Biochemist: How do you cover a patch of greasy helical side chains when charged groups and exposed backbone are mixed in with them? That is the problem at this site on an MPN domain-containing protein from Chlorobiaceae, and the candidate is a three-helix minibinder of 85 residues.

The target sequence is: MVTIPQYGIRLVRESEFRYANKKITGAEAVCDLLQTIGLHEKATEEFYSIYLSTKNDVLGVEMISRGTLTASLVHPREVFKGALLANAYALILAHNHPSGNVEPSNADKQVTAILTKAGNILDVKILDHVIIGSKEGYYSFRDHSLI

The starting binder is: SKDALAAEHLDRIAELLDALAELVFRAGPEAARRWADSRETFLGKEWPVVRAEVAADLGGLSPEIERKLERLKSRIEEYIREARS

Folding the sequences together gives this model.
Amino acid sequence: MVTIPQYGIRLVRESEFRYANKKITGAEAVCDLLQTIGLHEKATEEFYSIYLSTKNDVLGVEMISRGTLTASLVHPREVFKGALLANAYALILAHNHPSGNVEPSNADKQVTAILTKAGNILDVKILDHVIIGSKEGYYSFRDHSLI
Amino acid sequence: SKDALAAEHLDRIAELLDALAELVFRAGPEAARRWADSRETFLGKEWPVVRAEVAADLGGLSPEIERKLERLKSRIEEYIREARS
Repeated sequence: MVTIPQYGIRLVRESEFRYANKKITGAEAVCDLLQTIGLHEKATEEFYSIYLSTKNDVLGVEMISRGTLTASLVHPREVFKGALLANAYALILAHNHPSGNVEPSNADKQVTAILTKAGNILDVKILDHVIIGSKEGYYSFRDHSLI
Repeated sequence: SKDALAAEHLDRIAELLDALAELVFRAGPEAARRWADSRETFLGKEWPVVRAEVAADLGGLSPEIERKLERLKSRIEEYIREARS
């Protein structure tokens, strides 16, 4: 006789924050949201997914990884698993550059390209990737036509 | 290697596609038909671009990667047919 485990999977709400407007209208709104959670003040790179409804309302925000962004650190499974569990119709990707320089690295571009392709296949569109640094500085992949 | 990483990503995308399809079919026949219409448009307009970009990134498609891409496409086609049956 053997024991066979039964598993369940669901999102755990670890914390919450207050925000004035749940609807995302563009990269500036994304930057404001990320600054509200303190991402611009982090000493290390942190990579986030912002889950959106069909109406571009924020369903939630999840930290996907911590550390220098690479294709092996940010994996499609981890990004889209959370999206499916949150019932997201679209994602916005985000991370910070502690240096304050918001220009994307080659690794940032590679990760974004991989995740954009995966999102198109899975019908969970990546609307933007926003990099923040200082309080006033951000970079939007969409604004630079990289998405 | 690039091929090994791509193969792993394609396997995970296939698993996620199956999970997504289950959610869509549980939402009902209207949701399934809308999804199928979206996926048919994707296969016609976007799939060739995705395939070409993968080939460019890898310097060509190995037989393994080509098989995984074709299997993924076929699986989407199967879900479209199921949603419309």

Structural biologist: All the structures and binding outcomes here are computed estimates, and none has been measured. Each variant is compared with the current lead, the best design up to that point.

Biochemist: What does R12E do in binder helix 1?

Structural biologist: Predicted affinity rises sharply, and this variant becomes the current lead. The original arginine lies against target R77, positive beside positive. Glutamate forms a salt bridge with R77 and hydrogen bonds to its backbone and to target H75. Binder L5 also gains contact with target S72, and binder H9 with the backbone of target V74. Turning repulsion into attraction probably helps seat this stretch of helix.

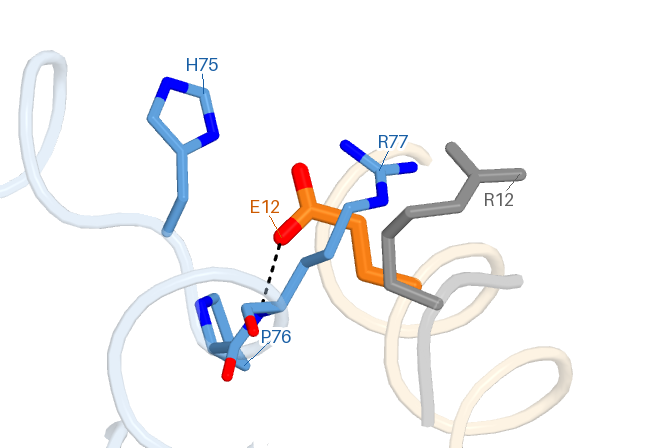
R12E near target H75, P76 and R77, with the old side chain gray, the new one orange and target residues blue. Only one of the repeated predictions is pictured each time, with dashes for its possible hydrogen bonds; the description keeps to bonds found in a majority of the models.

Biochemist: And F42T, in helix 2?

Structural biologist: The modelled interaction gets much weaker, so F42 stays. Its ring rests against target N120 and I121, whereas threonine only grazes N120. The short side chain apparently cannot reach far enough to cover the hydrophobic isoleucine.

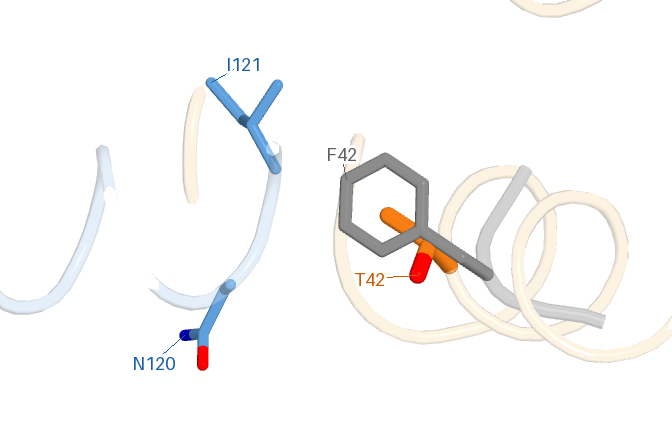
F42T beside target N120 and I121.

Biochemist: How does R39M fare on the same helix?

Structural biologist: It is computed to be strongly unfavorable and is dropped. Arginine makes a salt bridge with target D123 and hydrogen bonds to the backbone of target N120 and I121. Methionine still lies against D123, but has neither a charge nor a hydrogen-bond donor, which likely explains the loss.

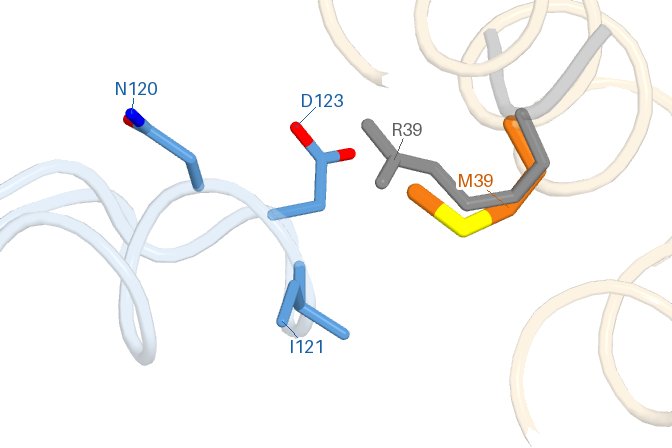
R39M with target N120, I121 and D123.

Biochemist: What about V50L, further along helix 2?

Structural biologist: This variant is expected to be a stronger binder, and the current lead now carries R12E+V50L. Valine hardly reaches target I121, while leucine settles against both I121 and target K117. Its extra length presumably closes a gap, and lysine's hydrocarbon stem can make a good partner for a nonpolar group.

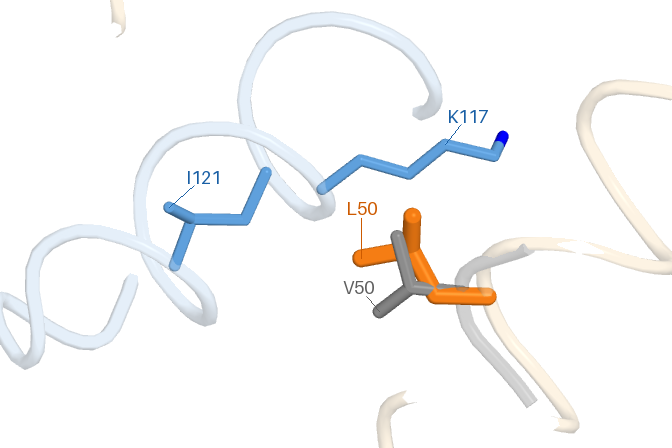
V50L next to target K117 and I121.

Biochemist: Back in helix 1, what happens with E15M?

Structural biologist: Predicted affinity falls, and E15 is retained. The glutamate forms a salt bridge with target R77, but methionine finds no lasting contact with the target. That suggests negative charge is useful here even with binder E12 nearby.

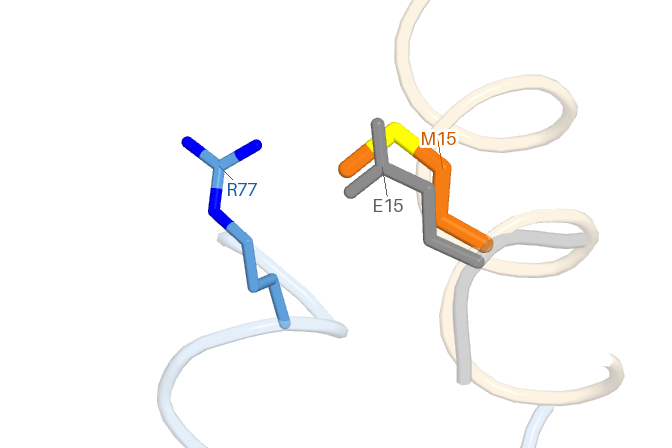
E15M and target R77.

Biochemist: What is the result for its neighbor, L16Y?

Structural biologist: The mutation is predicted to be very harmful, so leucine remains. L16 nestles among target P76, R77, F80 and L122. Tyrosine keeps F80 and L122, trades P76 and R77 for target K81 and L84, and hydrogen bonds to the F80 backbone. The larger ring seems to fit poorly where leucine sits, and an added hydrogen bond need not repay displaced packing.

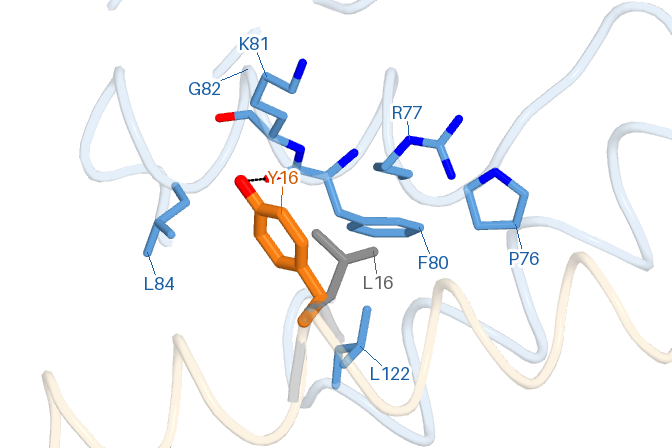
L16Y among target P76, R77, F80, K81, L84 and L122.

Biochemist: How about R39Q?

Structural biologist: Predicted affinity falls steeply, and the current lead is unchanged. Glutamine preserves the hydrogen bond to the backbone of target I121, but loses the one to target N120 and the contact with target D123, salt bridge included. Taken with methionine, this implies that the position needs arginine's combination of reach, charge and donors.

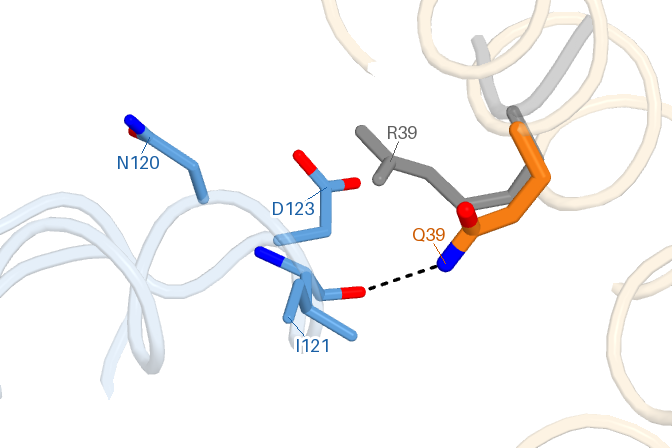
R39Q beside target N120, I121 and D123.

Biochemist: What does E46Q do in helix 2?

Structural biologist: The modelled interaction is about as strong as before, so the mutation is not adopted. Glutamate has a salt bridge with target K125, whereas glutamine merely brushes target N120. That bridge may be worth little, as is common when water competes for the charges.

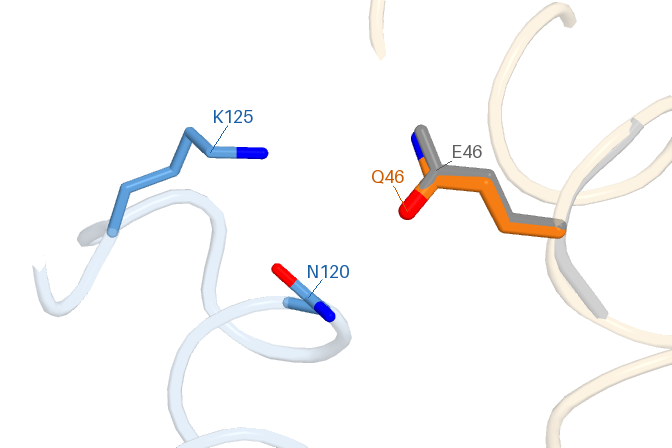
E46Q with target N120 and K125.

Biochemist: And next door, W47F?

Structural biologist: It is predicted to be harmless but offers no gain, and W47 stays. Tryptophan touches target I121, while phenylalanine has no consistent target contact. Binder L72, in helix 3, also loses I121, and binder I13 picks up target P76. The contacts do not clearly explain why the losses cost so little.

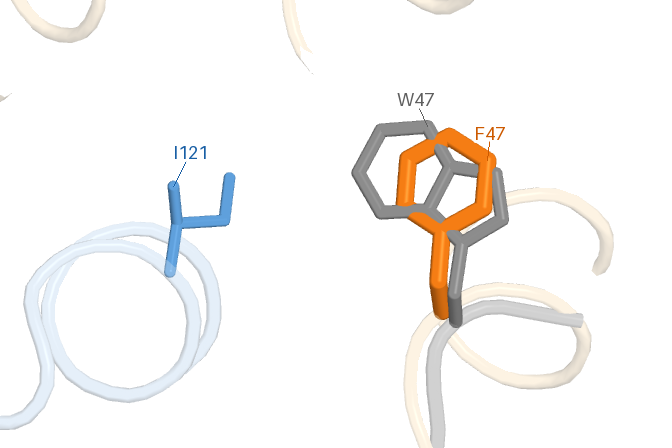
W47F near target I121.

Biochemist: What comes of E12L?

Structural biologist: That variant is expected to be a far weaker binder, so E12 is kept. Leucine only skims target R77, giving up the salt bridge and the hydrogen bonds to target H75 and the R77 backbone. The contacts of binder L5 with target S72 and binder H9 with target V74 go too. Since leucine brings no charge repulsion, glutamate's advantage appears to include its own polar bonds.

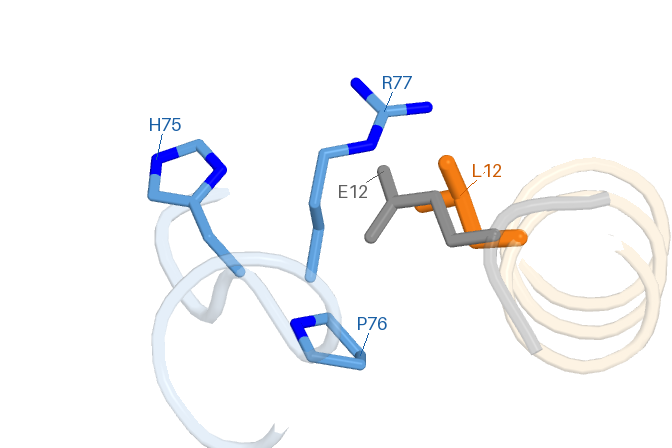
E12L alongside target H75, P76 and R77.

Biochemist: How does L20K, in helix 1, turn out?

Structural biologist: It is computed to be favorable, making R12E+V50L+L20K the current lead. Leucine lies against target L84 and L122. Lysine keeps the L84 contact and hydrogen bonds to the backbone of target L122 and D123. Elsewhere, binder I13 gains target P76 and binder W35 gains D123, while binder L5 loses target A71 and binder S38 loses a hydrogen bond to D123. Lysine plausibly suits this border because its stem can pack while its amino group reaches backbone carbonyls.

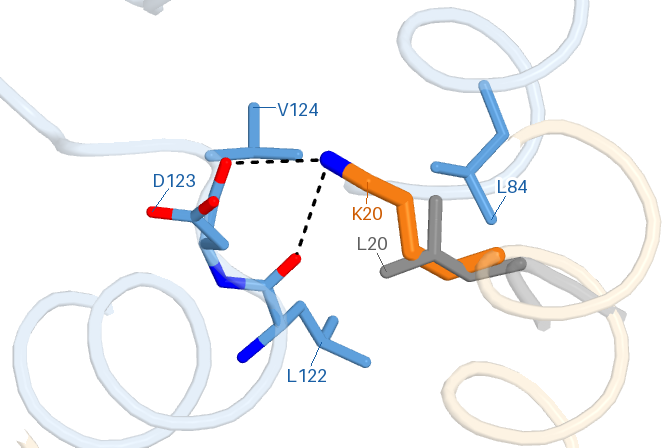
L20K with target L84, L122, D123 and V124.

Biochemist: What about L17I on that helix?

Structural biologist: Predicted affinity holds about level, and L17 remains. Leucine is only marginally in touch with target I121 and L122. Isoleucine sits more firmly against L122, but binder I13 loses target P76 and binder K20 loses its hydrogen bond to L122. The gain and losses may cancel.

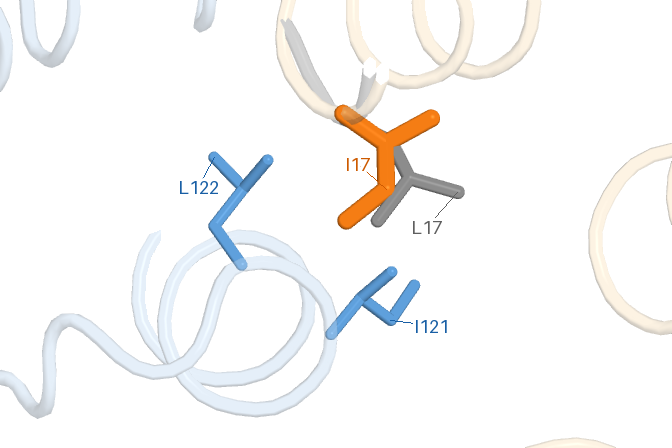
L17I beside target I121 and L122.

Biochemist: What does the charge reversal E46R do?

Structural biologist: It is computed to be roughly neutral and is not carried forward. In the current lead, E46 just grazes target N120, and arginine does the same, although binder L5 regains target A71. Together with glutamine, this suggests that charge matters little at this position.

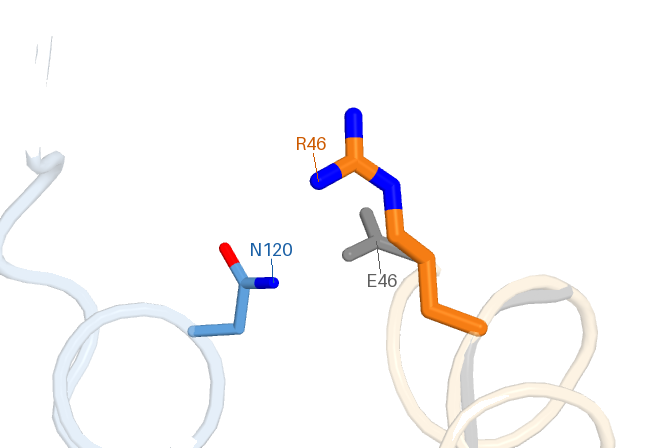
E46R near target N120.

Biochemist: And H9V, early in helix 1?

Structural biologist: The modelled interaction hardly changes in strength, so H9 stays. Valine loses the hydrogen bond to the backbone of target V74 but still contacts target P76 and I114. Covering those nonpolar residues may be the position's main contribution.

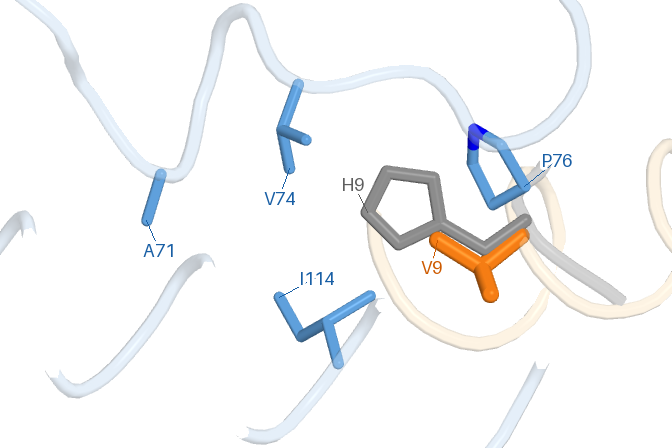
H9V among target A71, V74, P76 and I114.

Biochemist: How does E15D compare?

Structural biologist: It is expected to bind about equally well, and E15 is kept. In this lead the glutamate makes only glancing contact with target R77, while aspartate forms a salt bridge with it. Given the methionine result, having an acid near R77 may matter more than the exact pairing geometry.

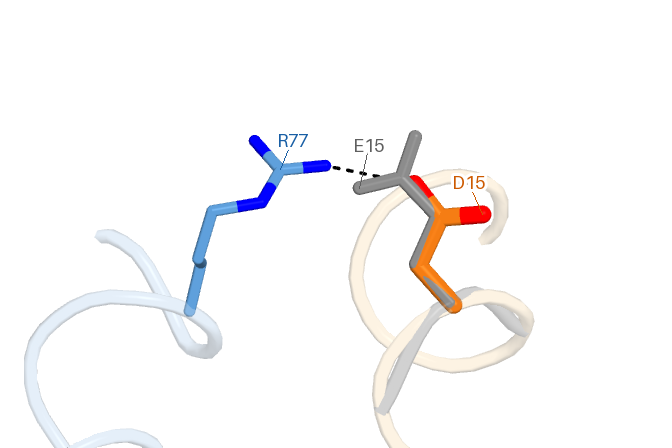
E15D next to target R77.

Biochemist: What happens with L50W?

Structural biologist: Predicted affinity is essentially unchanged, so leucine stays. Tryptophan keeps the contacts with target K117 and I121 and adds a hydrogen bond to the K117 backbone. Binder S38 regains its bond to target D123, but binder I13 loses target P76 and binder E53 loses K117. Once the side chain reaches this surface, more bulk seems to add little.

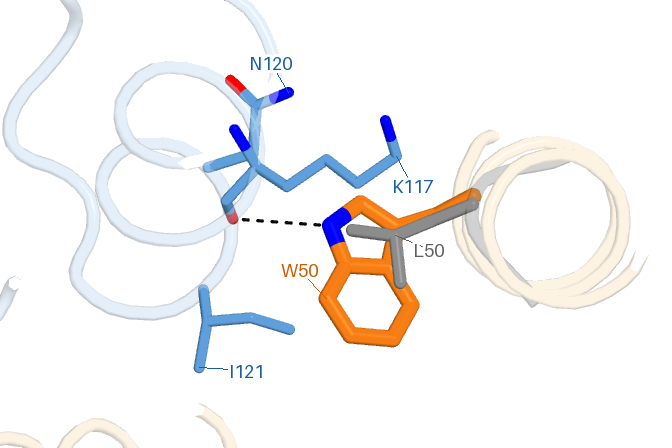
L50W with target K117, N120 and I121.

Biochemist: Which design ranks highest overall?

Structural biologist: R12E+L20K+V50L, which has a confidently modelled interface and is expected to be a much stronger binder than the starting design.

Its sequence is: SKDALAAEHLDEIAELLDAKAELVFRAGPEAARRWADSRETFLGKEWPVLRAEVAADLGGLSPEIERKLERLKSRIEEYIREARS

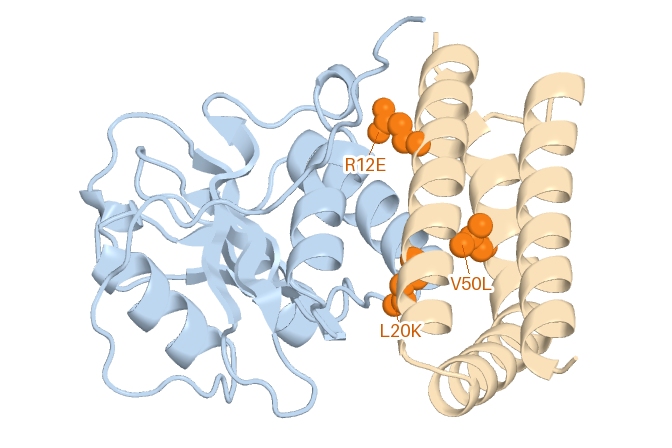
The whole final complex, with the target pale blue, the binder pale orange and the side chains from R12E, L20K and V50L as orange spheres.

Biochemist: So what does this target want from a binder?

Structural biologist: The predictions favor a well-fitted hydrophobic center. Binder L16 suits the surface formed by target P76, F80 and L122, with binder I13 packing alongside, though no variant tests that residue. Target I121 is well covered by the ring of binder F42 and by a nonpolar side chain with at least leucine's reach at binder position 50.

Around that center, they favor specific polar groups on the binder: glutamate at 12 for target H75 and R77, an acid at 15 near R77, lysine at 20 for the backbone of target L122 and D123, and arginine at 39 for D123 and the backbone of target N120 and I121. Binder positions 9, 17, 46 and 47 tolerate the substitutions tried. On the same predictions, avoid arginine or leucine at 12, loss of the acid at 15, a bulky tyrosine at 16, neutral replacements at 39, and a small side chain such as threonine at 42.